A binder for this site faces a mixed chemical problem: acidic and basic side chains lie close to hydrophobic ones, across helices, strands and loops. It has to cover the greasy parts without stranding a charge. The target is a nucleotide-binding universal stress protein of the UspA family from Halohasta, and the binder is a nanobody.

Target sequence: MTSDELLSRPVVPISGPEDAEATYNALVAHTDPADCRPLVLHVIVDTEGSDSINAQYQHANDACEQFKSRAAADGMIVGTEIRYGKPVSETIIDVAEEYNGSSIVFCSRDDGAWFDLLLGGVRTALITKSKRPVVMLPVDEDY

Starting nanobody: EVQLVESGGGVVQPGGSLRLSCVASRITLSDSFWAWYRQTPGNQRDWLATIVGEDDTFYADSVKGRFTVSRDNAKNTVYLQMNSLRPEDTALYYCRDFYSSYWGQGTLVTVSS

Predicted structure:
Amino acid sequence: MTSDELLSRPVVPISGPEDAEATYNALVAHTDPADCRPLVLHVIVDTEGSDSINAQYQHANDACEQFKSRAAADGMIVGTEIRYGKPVSETIIDVAEEYNGSSIVFCSRDDGAWFDLLLGGVRTALITKSKRPVVMLPVDEDY
Amino acid sequence: EVQLVESGGGVVQPGGSLRLSCVASRITLSDSFWAWYRQTPGNQRDWLATIVGEDDTFYADSVKGRFTVSRDNAKNTVYLQMNSLRPEDTALYYCRDFYSSYWGQGTLVTVSS
């Protein structure tokens, strides 16, 4: 599988609006915006405890729309998806099946919320249960 | 912006058939990924089928062989043909364009004797 095929329809989990720009930049460092139709996924996790469901949904929507808005400036077609009520790894696998994603793509950050979610069981479950490639893309950390 | 309107739901006997329609505005169907979902009270939406491009189709195991997704680009319409319906197919049915992120109000299918 070439890099163009691997990143043609990636499912891209993001943790919040703060990740959108860096995730987009990491993605386009490896593929042309015209050749990539990502599905950006935010999974609402009930670990924050203090936020209302409405506030959690708005945070999810802000994250997805920030990525979509940034990508639109370069002509990339972006789908978005918000899910809740199921474990993160199961949700990512389900969405990748529904979208027929070419891969599941994570962008690596030293201090990102997704890095914390990938510790332990989530990473292991994705690697062992996904029938699709799981790809880690580096984020530019020079700043 | 995209608007999606589902229709064609109704009451049908077990073993019967229905065809659902989803009419889209403001986009060309050839550029979109379309999916059908259904939802019962108290549960999340279940994915049923996806159509990509003209006729590249994918189905959930629960409906494979009974349901067929198709499209008519001249009418900006996506269809779900449902055959051999069972009581467990009773649900509110939604279509989805992955790129618009819009969900409609759905169309109700009831399978009962």

All structures here are computed, and every change in binding is a prediction, not a measurement. Residues are numbered sequentially along each chain, not by an antibody scheme. Each round tests one replacement in the nanobody against the reference, meaning the best design so far.

Q: In round 1, is Y99L, in CDR3, a predicted gain or loss for binding?

A: Seemingly a loss. In the reference, the binder's Tyr99 packs against target Val78, and its backbone hydrogen-bonds to target Lys68. With leucine, the complex has no reliable pose. Leucine keeps a backbone and a hydrophobic side chain, so the missing ring or hydroxyl may matter in this setting.

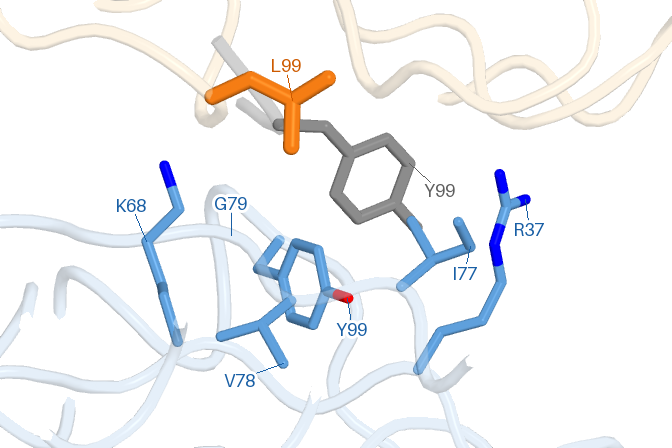
Y99L near target Lys68, Ile77 and Val78, with the old side chain gray, the new one orange and target residues blue. Dashes in these pictures mark polar contacts in a single prediction; only those that persist from model to model count as bonds in the text.

Q: Is Y99R, in round 2, predicted to improve on the reference?

A: No, it is a step backward. The contacts of the binder's Tyr99 give way to an uncertain placement. Arginine would bring positive charge near target Lys68 and Arg37, which is plausibly unwelcome.

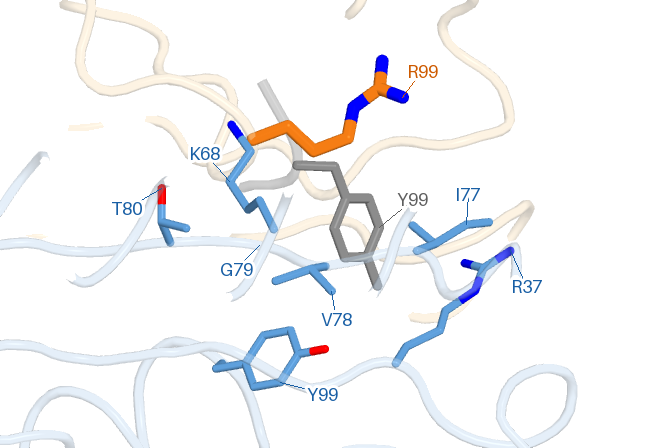
Y99R beside target Arg37, Lys68, Val78 and Thr80.

Q: Is the Y99Q variant of round 3 expected to bind more strongly than the reference?

A: No, more weakly. Glutamine is polar but uncharged, and it too leaves the pose unresolved. Its flexible amide probably offers target Val78 a poorer packing surface than tyrosine does.

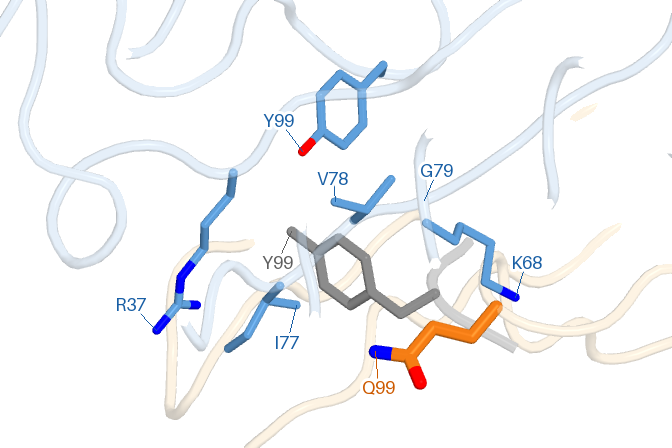
Y99Q with target Lys68, Ile77 and Val78.

Q: Does R96W, in CDR3, improve modelled binding in round 4, or is it a liability?

A: It is a serious liability. The binder's Arg96 forms a salt bridge with Glu81 on a target strand. Tryptophan cannot supply that charge, and no trustworthy complex emerges. The lost ion pair is the likely cause, though the bulky ring may contribute.

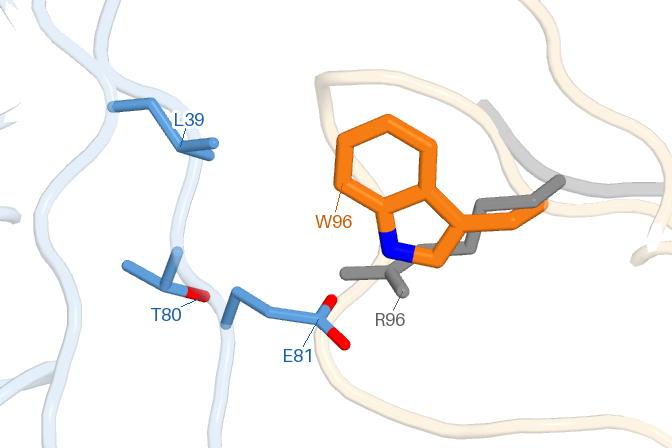
R96W near target Leu39, Thr80 and Glu81.

Q: In round 5, is Y99N predicted to be better than the reference, worse, or the same?

A: Worse. Asparagine is short and polar, and may cover little of target Val78, where the tyrosine rests. The binding geometry is too uncertain to confirm this.

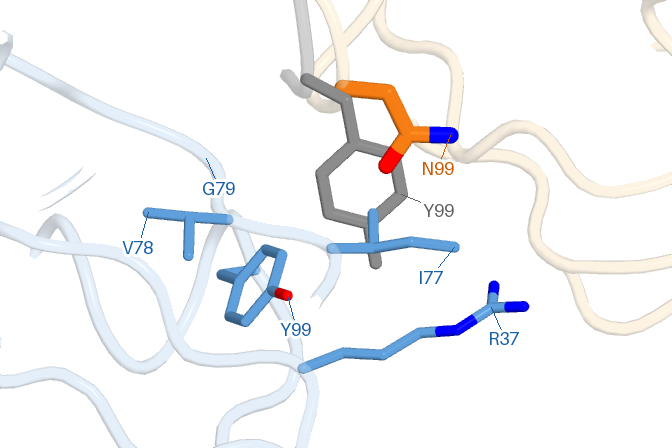
Y99N laid onto the earlier design's pose, near target Ile77, Val78 and Gly79.

Q: Round 6 tries F98L in CDR3. Is that a predicted gain or loss?

A: Seemingly a large loss. The binder's Phe98 packs against target Leu39 and makes a backbone-to-backbone hydrogen bond with target Thr80. The leucine variant finds no dependable pose, which suggests that hydrophobicity alone is insufficient and that the ring's size and flat shape count.

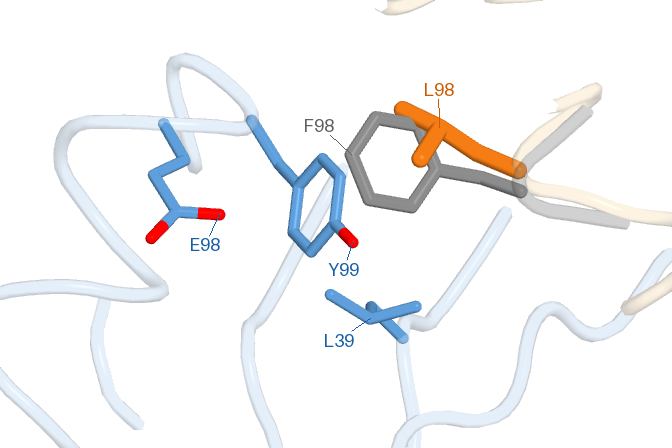
F98L among target Leu39, Glu98 and Tyr99.

Q: Is Y99W, in round 7, a predicted improvement on the reference?

A: No, it is a long step backward. Tryptophan keeps an aromatic surface to offer target Val78, yet the nanobody cannot be placed with confidence. Being aromatic is apparently not enough here, and the larger double ring may not fit.

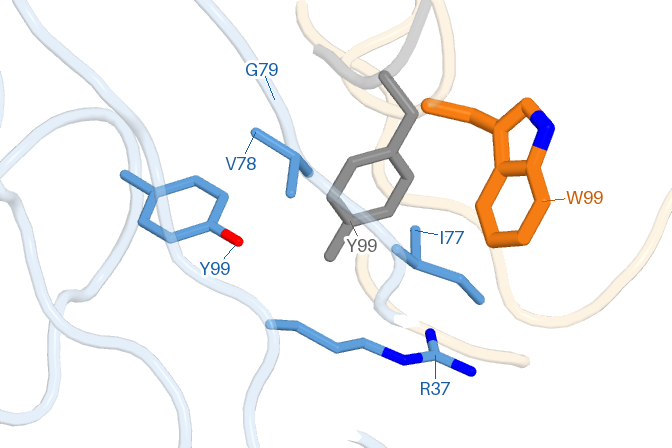
Y99W laid onto the earlier design's pose, beside target Arg37, Ile77 and Val78.

Q: Is the F98R variant of round 8 expected to be a stronger binder than the reference?

A: No, a much weaker one. A charged group takes the place of the ring that lies against target Leu39, and the pose becomes unreliable. Taking arginine out of water to face a hydrophobic side chain is probably costly.

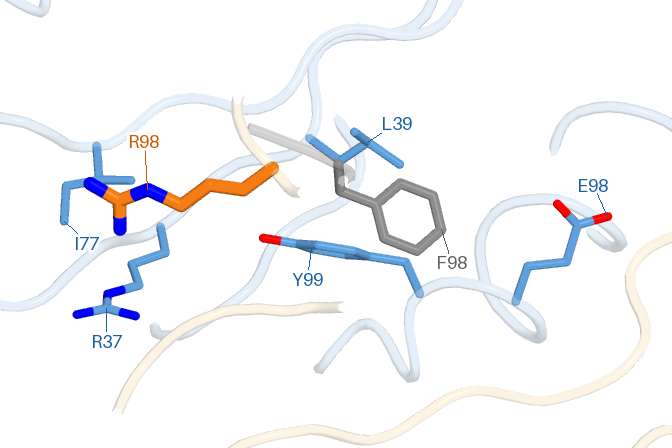
F98R laid onto the earlier design's pose, with target Arg37, Leu39 and Glu98.

Q: In round 9, does F98Y help predicted binding, or is it a liability?

A: It is a liability. Tyrosine adds only a hydroxyl to the ring contacting target Leu39, but no convincing pose results. It fares less badly than leucine or arginine, which suggests that the ring is useful while a polar tip is poorly accommodated.

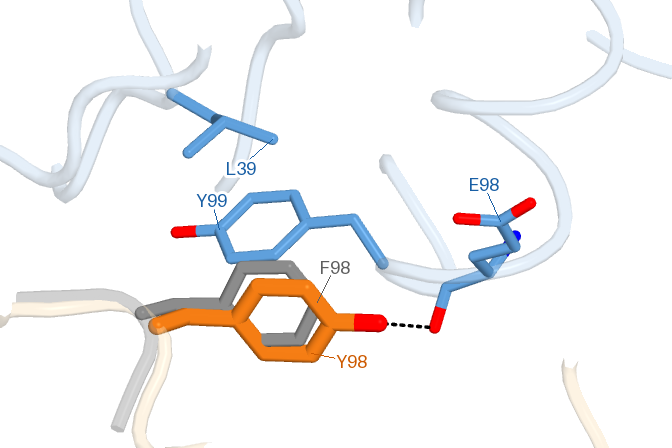
F98Y next to target Leu39, Glu98 and Tyr99.

Q: Is S101N, in CDR3, computed to be better, worse or the same in round 10?

A: About the same. The binder's Ser101 only grazes target Thr80, and asparagine does likewise. Exchanging small polar groups at the rim seems to matter little, and the reference keeps serine.

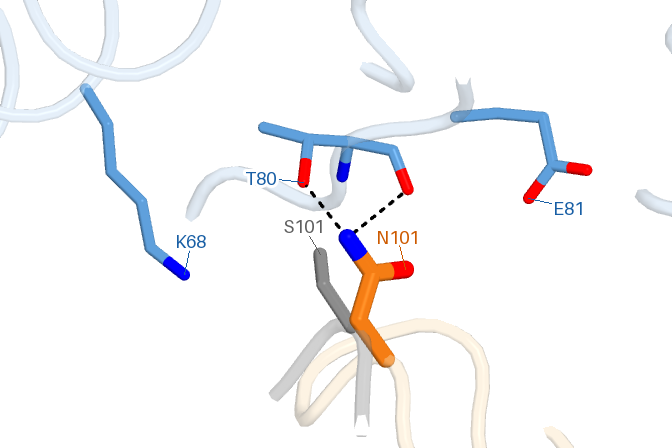
S101N near target Lys68, Thr80 and Glu81.

Q: Is the neighboring replacement S100R, in round 11, a predicted gain or loss?

A: Seemingly a loss. The binder's Ser100 makes only glancing contact with target Lys68, yet arginine leaves the whole placement in doubt. A long, positive side chain may reach far enough to repel that lysine.

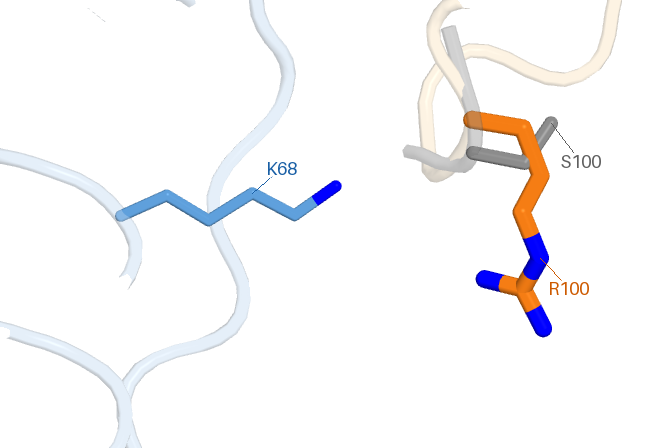
S100R laid onto the earlier design's pose, beside target Lys68.

Q: Is S100N, in round 12, predicted to improve on the reference?

A: No, the two are roughly equal. Asparagine brushes target Lys68 just as serine does, and it is not carried forward. Together with the previous round, this suggests that the position accepts a small neutral group more readily than a large positive one.

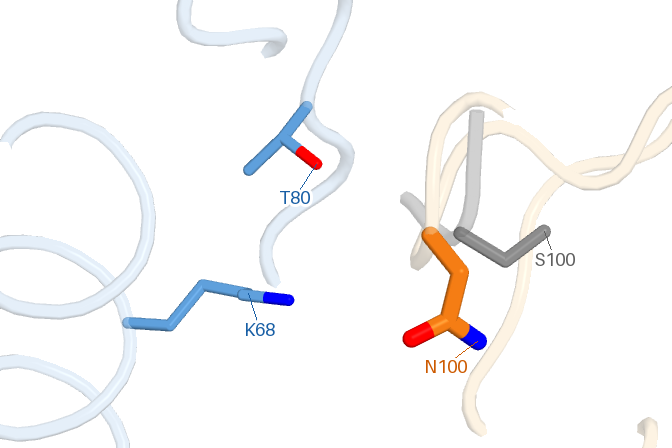
S100N with target Lys68 and Thr80, the old binder laid onto the new pose.

Q: Round 13 moves to CDR2. Is the T50H variant expected to bind more strongly than the reference?

A: No, far more weakly. The binder's Thr50 hydrogen-bonds to the backbone of target Glu98, a helix residue also held by framework Tyr37 and Trp47. With histidine, no credible pose is found. Its ring is probably too large to reproduce the short reach of threonine's hydroxyl.

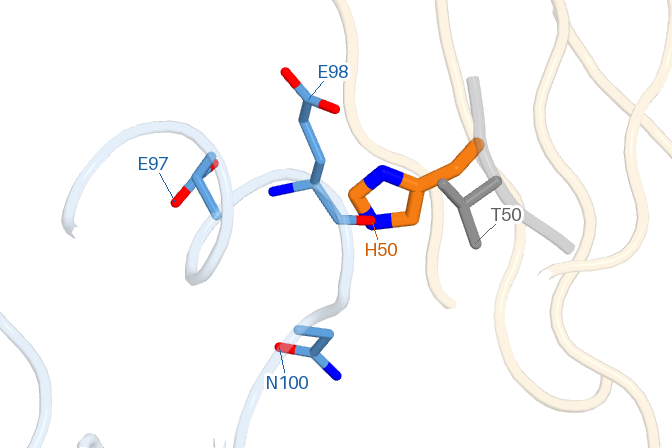
T50H near target Glu97, Glu98 and Asn100.

Q: Does F58N, also in CDR2, improve modelled binding in round 14, or is it a liability?

A: It improves binding in the model and becomes the new reference. The binder's Phe58 packs against target Asn100, whereas Asn58 hydrogen-bonds to both the backbone and the side chain of target Glu97. An amide seems better matched to this polar patch than a ring that can make no such bonds.

The interface also shifts elsewhere. The binder's Asp56 gains a hydrogen bond to target Asn100, while its Phe98 loses the packing on target Leu39 and the backbone bond to target Thr80. The predicted gain is the net result of these changes.

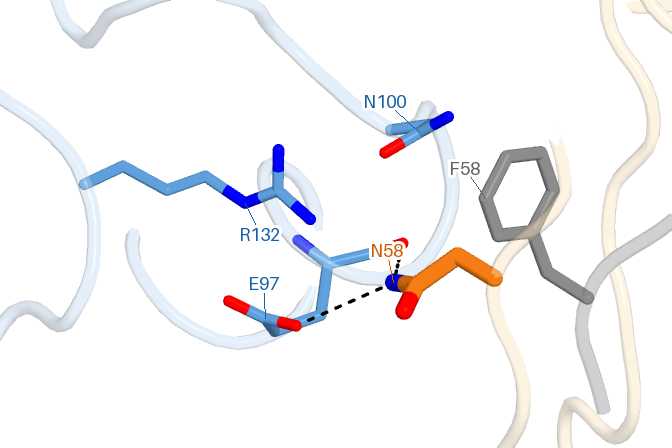
F58N with target Glu97, Asn100 and Arg132.

Q: Round 15 repeats Y99L, now alongside Asn58. Is it predicted to be better, worse or the same?

A: About the same, so tyrosine stays. In this reference the binder's Tyr99 packs against target Arg37 and Ile77, and leucine retains the Ile77 contact. The replacement that hurts in round 1 is tolerated here, perhaps because CDR3 now sits differently or because the new CDR2 bonds steady the complex.

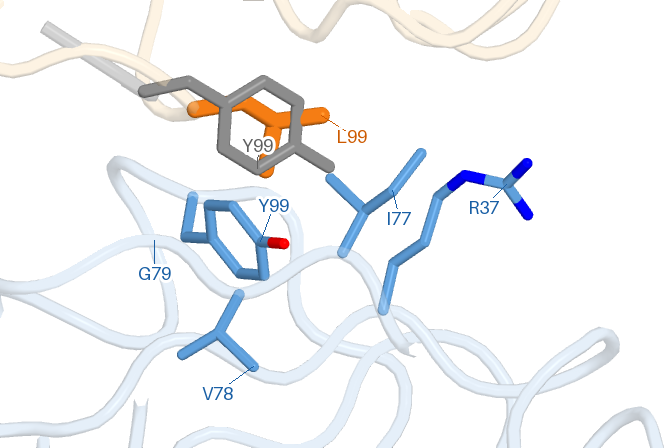
Y99L beside target Arg37, Ile77 and Val78.

Q: In round 16, is F33I, in CDR1, a predicted gain or loss?

A: Seemingly a large gain, and the variant, carrying both Ile33 and Asn58, becomes the reference. Isoleucine packs against target Arg9 and Tyr99, just as phenylalanine does, so its own contacts do not explain the result. Elsewhere, the binder's Phe98 regains its packing on target Leu39. The smaller, branched side chain may let the neighboring CDR3 settle more closely onto the target.

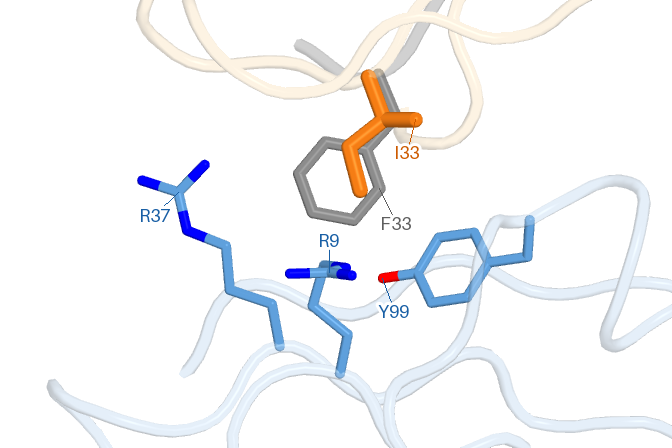
F33I among target Arg9, Arg37 and Tyr99.

Q: Is T57S, in CDR2, a predicted improvement on the reference in round 17?

A: No, it is roughly equal. The binder's Thr57 only skims target Asn100, and serine makes no persistent contact with the target. The missing methyl group appears to contribute little, and threonine is retained.

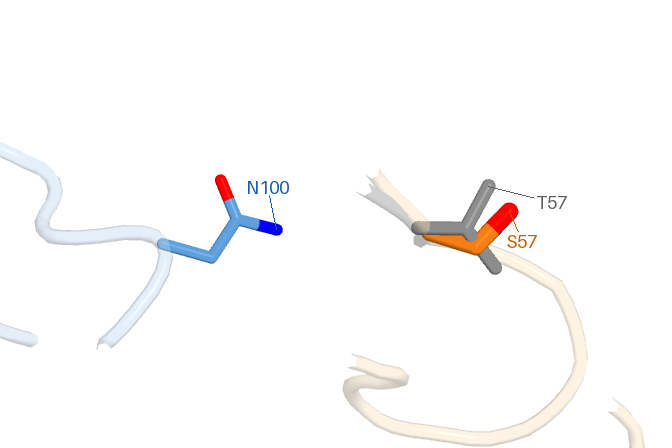
T57S near target Asn100.

Q: Is the Y99K variant of round 18 expected to bind more strongly than the reference?

A: No, much more weakly, and it is set aside. The binder's Tyr99 now packs against target Arg37, Ile77, Val78, Gly79 and Tyr99, and hydrogen-bonds to that target tyrosine. Lysine keeps only the Ile77 contact. The lost packing and hydrogen bond probably both matter, as may a positive charge near target Arg37.

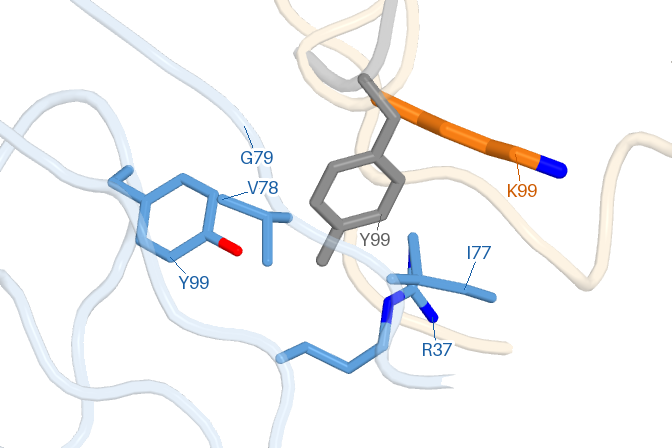
Y99K with target Arg37, Ile77, Val78, Gly79 and Tyr99.

The best design overall is the one from round 16, which carries F58N and F33I. It is predicted to bind far better than the starting nanobody, and its interface is modelled with confidence.

Final nanobody: EVQLVESGGGVVQPGGSLRLSCVASRITLSDSIWAWYRQTPGNQRDWLATIVGEDDTNYADSVKGRFTVSRDNAKNTVYLQMNSLRPEDTALYYCRDFYSSYWGQGTLVTVSS

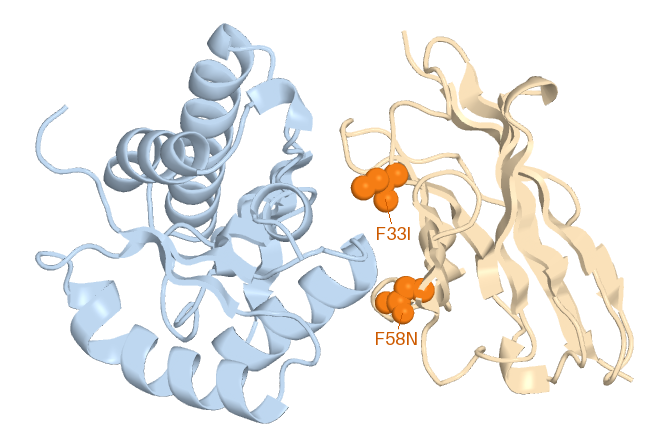
The whole final complex, with the target pale blue, the binder pale orange and the side chains that differ from the start as orange spheres.

The predictions favor compact hydrogen-bonding side chains where CDR2 meets the target's acidic helix. The binder's Thr50 bonds to the backbone of target Glu98, and its Asn58 bonds to target Glu97 while packing against target Asn100. A ring does worse at either position. Framework Tyr37 and Trp47 also hold this helix. Nearby, the binder's Val52 and Asp56 engage target Arg9 through packing and a salt bridge, and the backbone of its Asp31 bonds to target Arg37. None of those five residues is tested by replacement.

For packing, the predictions favor a particular shape at each binder position: isoleucine at 33 against target Arg9 and Tyr99, phenylalanine at 98 against target Leu39, and tyrosine at 99 across the target's Ile77 to Gly79 stretch. Leucine matches that tyrosine in only one of the two backgrounds tried. Positive charge is favored at binder position 96, where arginine pairs with target Glu81 despite the like charge of target Arg83 nearby.

The changes to avoid, on these predictions, are positive side chains at binder positions 98 to 100, amides or tryptophan at 99, tryptophan at 96, and even modest departures from phenylalanine at 98. Binder positions 57, 100 and 101 lie at the rim, where the small neutral replacements tried make little predicted difference.